Design review of a nanobody against a Gracilibacillus glutaredoxin

The target is a glutaredoxin family protein from Gracilibacillus thailandensis, possibly a single domain of it.

Target sequence: MKGENVMKQVILYSSDHCIFCVKMKEWLKQNQISYIDKNLKKREYSQELKQYNAVGIPFILIIDNKTNDKKIVQGFQPDLVKKYLND

The starting binder is a 126-residue nanobody: EVQLQASGGGLVQAGGSLRLSCAASGRTISTYDMAWFRQAPGKEREFVTAILSNPRYTSYTDSVKGRFTISRDNAKNTVYLEMNSLKPEDTAVYYCATARGPPGGFFYLESGVEYWGQGTQVTVSS

Computed backbone of the complex, before any changes:
């Protein structure tokens, strides 16, 4: 890692009662991946997901801070999250 | 093609109970995730609960957790919603829905729904 800059932003859309969201949060913490949690208790966050045509949660948006390229992971798929973070 | 028929709605006093059924036809639902949504008058349709094809995985919106229980009986091709301790704010048309959800996740939004049932009215009087 260059280690000098945060190259990717991670946003997790979640619910407290979704076991896969709990598992994703645990995995992100164990792997020292910083993220913004957008809990769907707030209507504005569910409206954001509608704009992505999301099918469900956990929903992870990975944004390249240099290019603004966006990658989406739907469901508990930590290998795909790791892949997109290392691209 | 899957056809879903929700039933079991009615009028009940606050604190009461109802059991909704969602019978599927056209194909077996054993490999589908199933959910209940509801729409109160003048409001958008909202997620209530879901059960995955693996029925040990369930999810509930905060306002119903502890009061509602979703279950499925694949032999009868049917999903149930047991509603206890009903409140006036539970008044809505209840819709069952199905989808092949994301791997390791719950479909939670209308955009993820592949098939909708017609809906059954639940009215909770104070």
């Amino acid at each position: 890692m260059k280690g000098e800059n945060v190259m990717k932003q991670v946003i997790l859309y979640s619910s407290d009662h979704c076991i896969f969201c709990v598992k994703m949060k645990e995995w992100l913490k164990q792997n020292q991946i910083s993220y913004i949690d957008k809990n769907l208790k707030k209507r504005e966050y569910s409206q954001e997901l509608k704009q992505y045509n999301a099918v469900g949660i956990p929903f992870i948006l990975i944004i390249d801070n240099k290019t603004n390229d966006k990658k989406i992971v739907q469901g508990f798929q930590p290998d795909l999250v790791k892949k997109y973070l290392n691209d | 093609e899957v056809q879903l028929q929700a039933s079991g709605g009615g009028l009940v006093q606050a604190g009461g109970s109802l059991r909704l059924s969602c019978a599927a036809s056209g194909r077996t639902i054993s490999t589908y995730d199933m959910a209940w949504f509801r729409q109160a008058p003048g409001k958008e349709r909202e997620f209530v609960t879901a059960i995955l094809s693996n029925p040990r995985y369930t999810s509930y919106t905060d306002s119903v957790k502890g009061r509602f229980t979703i279950s499925r009986d694949n032999a009868k091709n049917t999903v149930y919603l047991e509603m206890n301790s009903l409140k006036p704010e539970d008044t809505a048309v209840y819709y069952c829905a199905t989808a092949r959800g994301p791997p390791g996740g719950f479909f939670y939004l209308e955009s993820g729904v592949e098939y909708w049932g017609q809906g059954t009215q639940v009215t909770v009087s104070s």

Numbering is sequential along each chain, not by an antibody scheme. The site spans the target's His17 to Phe20, the loop around Val55 and Ile57, and Gln74 to Gln77. The binder's CDR3 lies across it, making backbone hydrogen bonds, while CDR2 and framework residues flank it. All structures and outcomes here come from computation, with no assay behind them. Each step mutates the template, the best binder so far.

The model says p.Pro103Tyr, in CDR3, greatly weakens the interface. Proline rests against the target's Gln77 and makes a backbone hydrogen bond with its Phe76. With tyrosine, no reliable pose emerges, perhaps because the loop needs proline's compactness or rigidity.

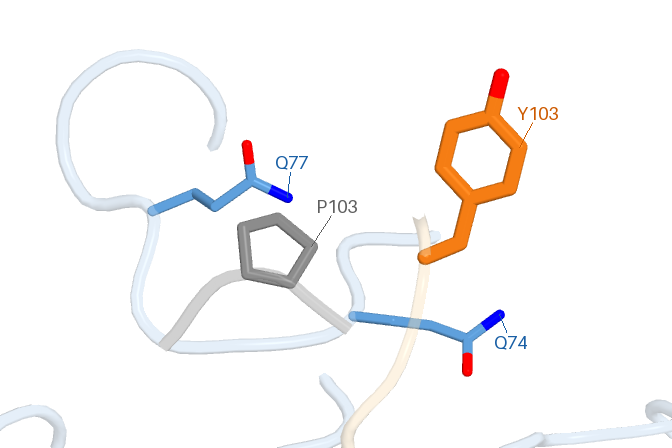
Mutation p.Pro103Tyr, laid onto the template's pose near target Gln74 and Gln77, with the old side chain gray, the new orange and target residues blue. Here and below, any dashes link polar atoms that lie close in one sampled model; the text goes by what most predictions agree on, which may be fewer bonds.

Swapped into the template, p.Ser111Leu leaves predicted binding about the same. This CDR3 position trades a hydrogen bond to the target's Ala54 backbone for packing against its Asn53. The serine appears dispensable, but the template stays.

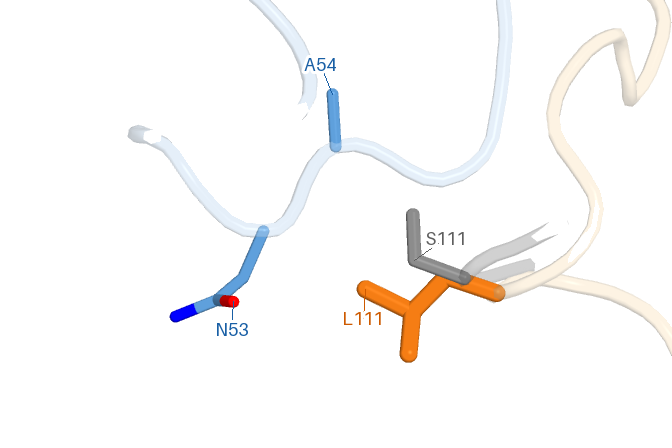
Mutation p.Ser111Leu with target Asn53 and Ala54.

Within CDR3, p.Gly105Ala hardly alters predicted affinity. Glycine and alanine both just graze the target's Phe20, Ile57, Pro58 and Gly75. A methyl group seems to fit without adding anything, and glycine is kept.

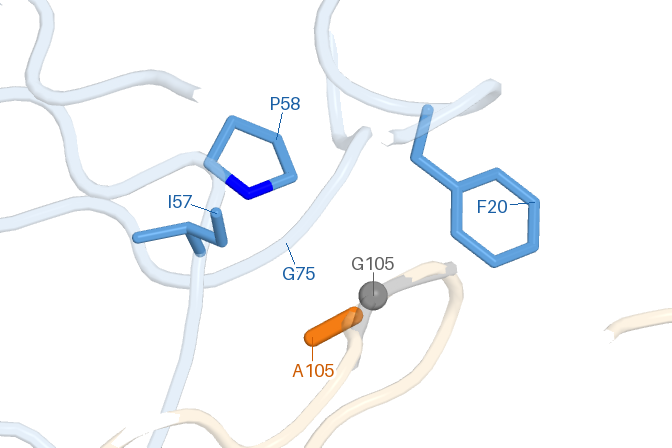
Mutation p.Gly105Ala with target Phe20, Ile57, Pro58 and Gly75.

The model suggests that p.Pro102Ile, also in CDR3, enhances recognition. Isoleucine keeps proline's contacts with the target's Val55 and Gln74 and reaches its Gly56 too. The binder's Leu109 gains a backbone hydrogen bond with target Val55, while its Pro103 loses its contacts. The branched side chain probably covers this patch better, and the variant becomes the template.

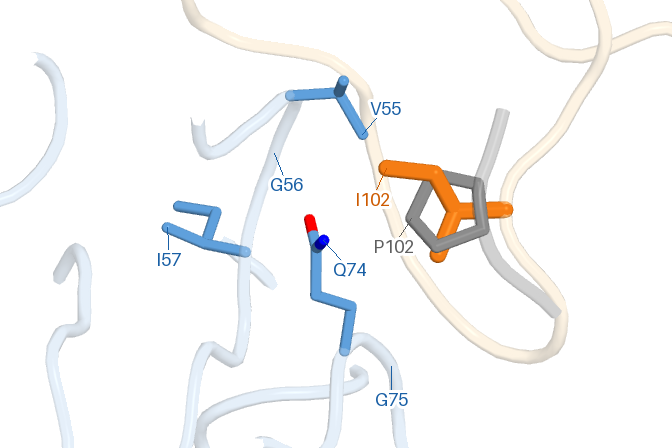
Mutation p.Pro102Ile with target Val55 to Ile57, Gln74 and Gly75.

From what the model says, p.Phe106Gln likely diminishes binding. Phenylalanine at this CDR3 position sits against the target's Cys18 and Phe20. Glutamine keeps the Cys18 contact and a backbone bond to target Ile57 but loses Phe20. A polar amide is presumably a poor substitute for a ring on this hydrophobic surface.

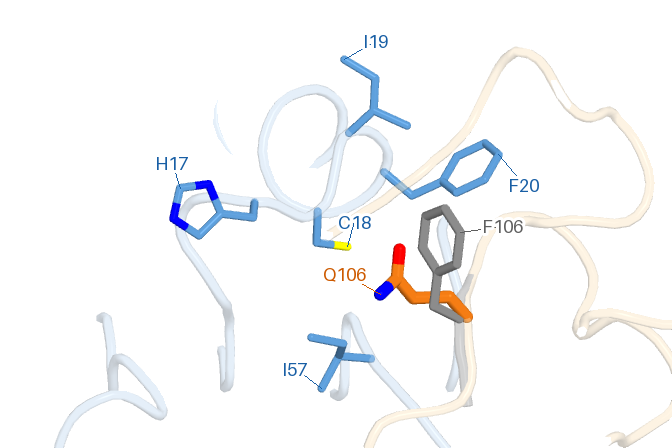
Mutation p.Phe106Gln with target His17 to Phe20 and Ile57.

Once p.Gly105Asp is introduced, the predicted interaction weakens sharply. Where glycine lightly brushed the target, aspartate leaves the model unable to place the binder confidently. Burying a charge among nonpolar side chains is a plausible cause.

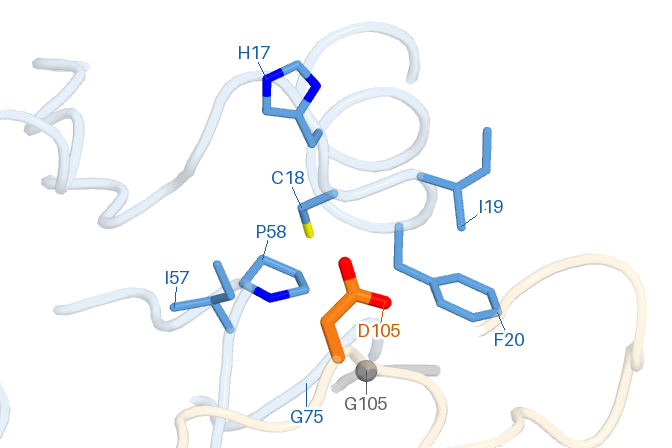
Mutation p.Gly105Asp with target His17 to Phe20, Ile57, Pro58 and Gly75.

At the same position, p.Gly105Phe weakens the modelled interface. The ring presses against the target's Val55 to Ile57, Gln74 and Gly75, but the binder's Ile102 loses its hold on Gly56 and Gln74. Alongside alanine and aspartate, this suggests room for only a small, uncharged residue.

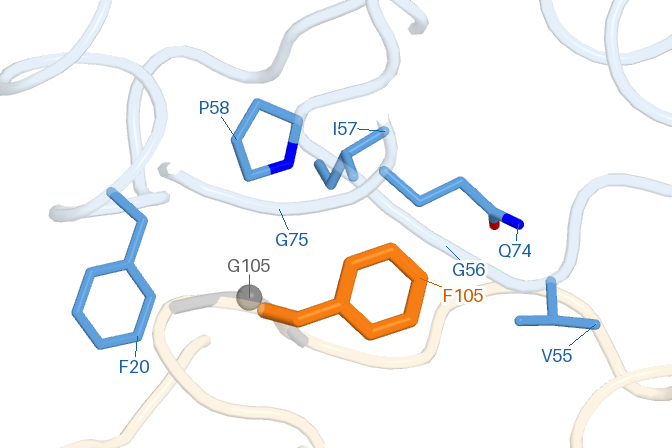
Mutation p.Gly105Phe with target Phe20, Val55 to Pro58, Gln74 and Gly75.

In CDR3, p.Tyr108Leu makes little difference to predicted binding. Like tyrosine, leucine lies against the target's Leu40 and Ile57 and bonds through its backbone to Val55. Neither the ring nor the hydroxyl seems essential, though the template retains tyrosine.

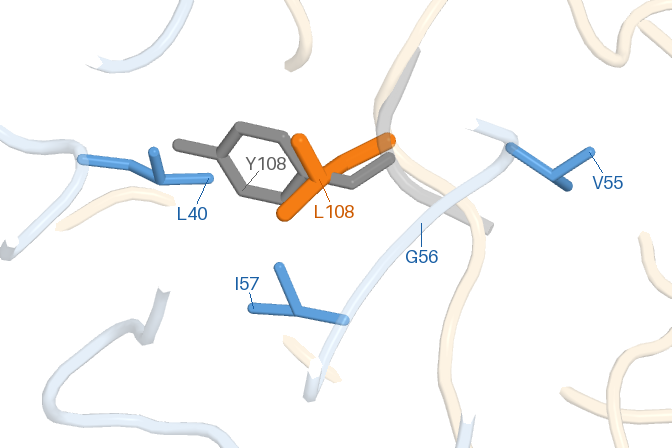
Mutation p.Tyr108Leu with target Leu40 and Val55 to Ile57.

The p.Tyr108Asp mutation decreases predicted affinity. Aspartate still touches the target's Ile57 but no longer reaches its Leu40, and the backbone bonds from binder positions 108 and 109 to target Val55 disappear. Since leucine is tolerated, hydrophobic bulk is probably what holds this stretch in place.

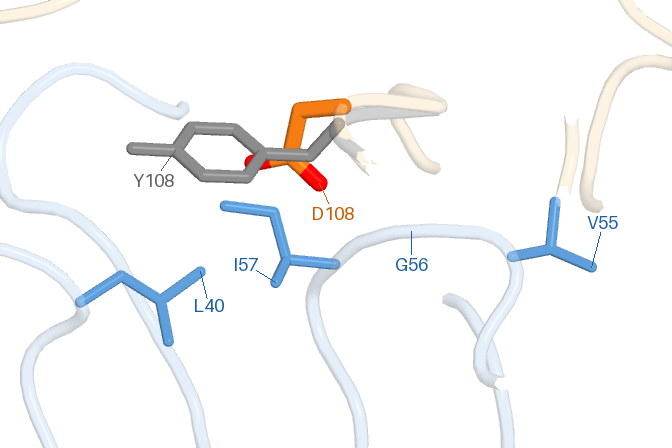
Mutation p.Tyr108Asp with target Leu40 and Val55 to Ile57.

The model suggests that p.Gly112Tyr, further along CDR3, hinders recognition. Glycine only skims the target's Val55, whereas tyrosine leans on it. The binder's Leu109 and Ser111 lose their hydrogen bonds to the target backbone, so the ring may be nudging the loop aside.

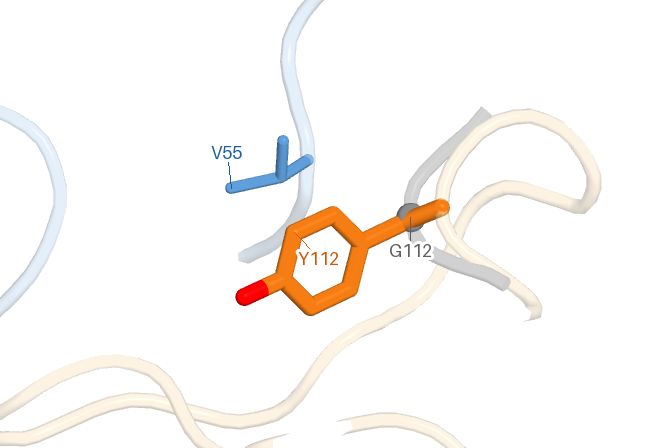
Mutation p.Gly112Tyr with target Val55.

In CDR2, p.Ser59Tyr likely enhances binding, according to the model. Serine offers a hydrogen bond to the target's His17 backbone. Tyrosine instead bonds to the target's Ser15 and nestles against Ser15, His17, Cys18 and Ile57, apparently filling space that serine left open. The binder's Asp62 also no longer sits close to the like-charged target Asp16, and its Pro103 regains its contacts. The mutation joins the template.

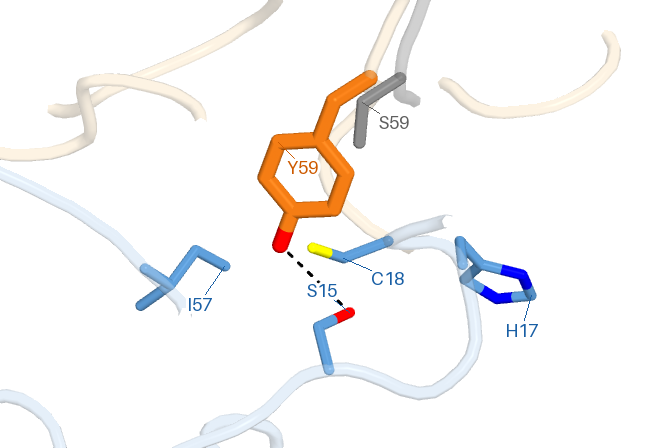
Mutation p.Ser59Tyr with target Ser15, His17, Cys18 and Ile57.

With p.Ser111Pro, the predicted interaction persists much as before. As with leucine, the bond to the target's Ala54 gives way to contact with its Asn53. The position looks permissive, and serine remains.

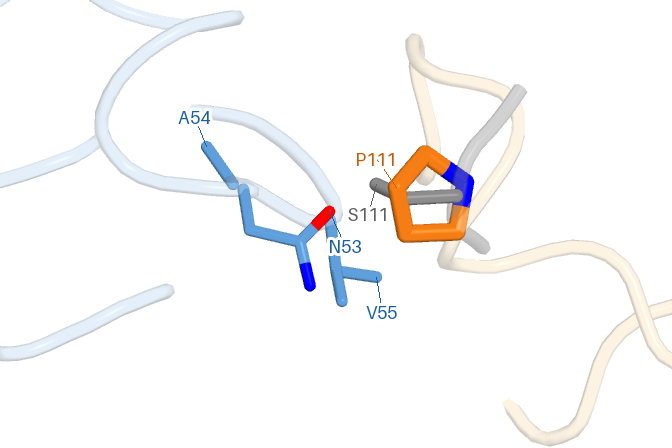
Mutation p.Ser111Pro with target Asn53, Ala54 and Val55.

The model says p.Gly104Val severely weakens the interface. This CDR3 glycine makes a backbone hydrogen bond with the target's Phe76, and the valine variant has no dependable pose. A branched side chain may block that close approach or disfavor the loop's conformation.

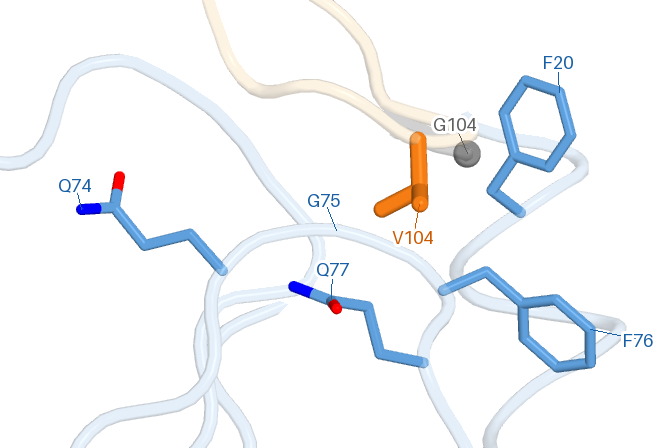
Mutation p.Gly104Val with target Phe20 and Gln74 to Gln77.

Swapped into CDR3, p.Phe107Ile greatly boosts predicted binding. Phenylalanine packs against the target's Val55, whereas isoleucine makes only glancing contact with Val55 and Gly56. The binder's Tyr108 recovers a contact with target Ile57, and its framework Glu44 gains a salt bridge to target Arg43. These contacts do not readily explain so large a gain, though a smaller residue may let the loop settle. This variant is the new template.

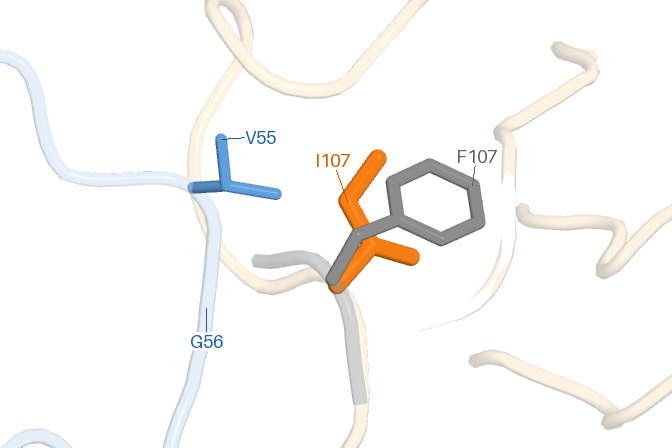
Mutation p.Phe107Ile with target Val55 and Gly56.

The p.Gly112Trp mutation greatly decreases predicted affinity. Tryptophan, like tyrosine earlier, turns a faint contact with the target's Val55 into packing, and the salt bridge from binder Glu44 to target Arg43 goes. The contacts say little about the size of the drop, but both results suggest that large rings crowd this position.

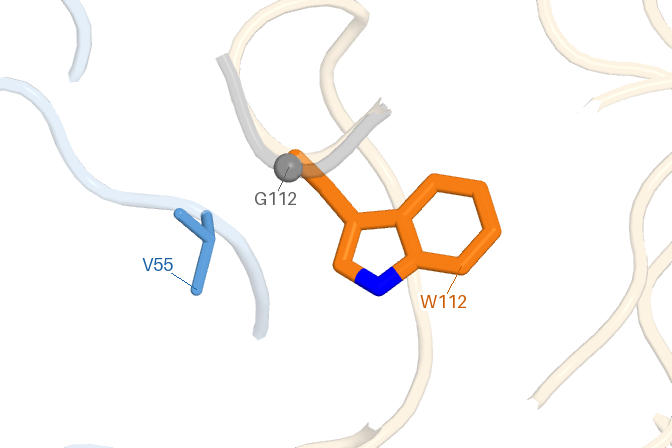
Mutation p.Gly112Trp with target Val55.

The model suggests that p.Leu109Gly, in CDR3, scarcely affects recognition. Leucine's packing against the target's Leu49, Lys50, Ala54 and Val55 vanishes, but the backbone bond to Val55 survives. The binder's Tyr108 picks up target Ser46 and Leu49, perhaps compensating. The Arg43 salt bridge is lost here too, so it is probably not decisive. The template is unchanged.

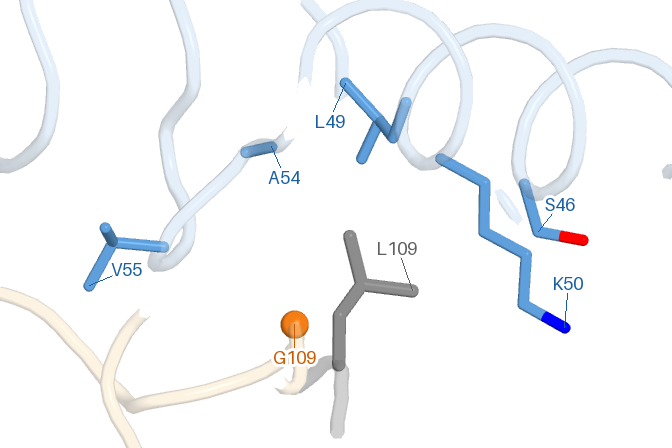
Mutation p.Leu109Gly with target Ser46, Leu49, Lys50, Ala54 and Val55.

The best design overall carries p.Ser59Tyr, p.Pro102Ile and p.Phe107Ile. Its interface is confidently modelled, and its predicted binding is far better than the starting binder's.

Final sequence: EVQLQASGGGLVQAGGSLRLSCAASGRTISTYDMAWFRQAPGKEREFVTAILSNPRYTYYTDSVKGRFTISRDNAKNTVYLEMNSLKPEDTAVYYCATARGIPGGFIYLESGVEYWGQGTQVTVSS

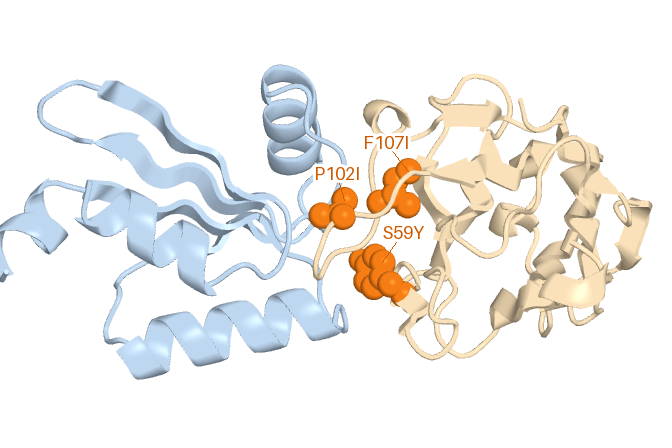
The final complex, with the target pale blue, the binder pale orange and the side chains that differ from the start as orange spheres.

For this target, the predictions favor a CDR3 that bonds backbone to backbone with the target's Val55, Ile57 and Phe76, supported by hydrophobic side chains. On the binder, that means isoleucine at 102, phenylalanine at 106 against target Cys18 and Phe20, and tyrosine or leucine at 108 against target Leu40. Isoleucine is preferred to phenylalanine at 107, and in CDR2 tyrosine at 59 suits the surface around target Ser15 and His17.

The predictions also favor keeping the binder's Pro103, Gly104 and Gly112, with glycine or alanine at 105, while 109 and 111 tolerate the substitutions tried. They argue against aspartate at 105 or 108, glutamine at 106, valine at 104, and aromatic side chains at 103, 105 or 112, even where a ring adds contact.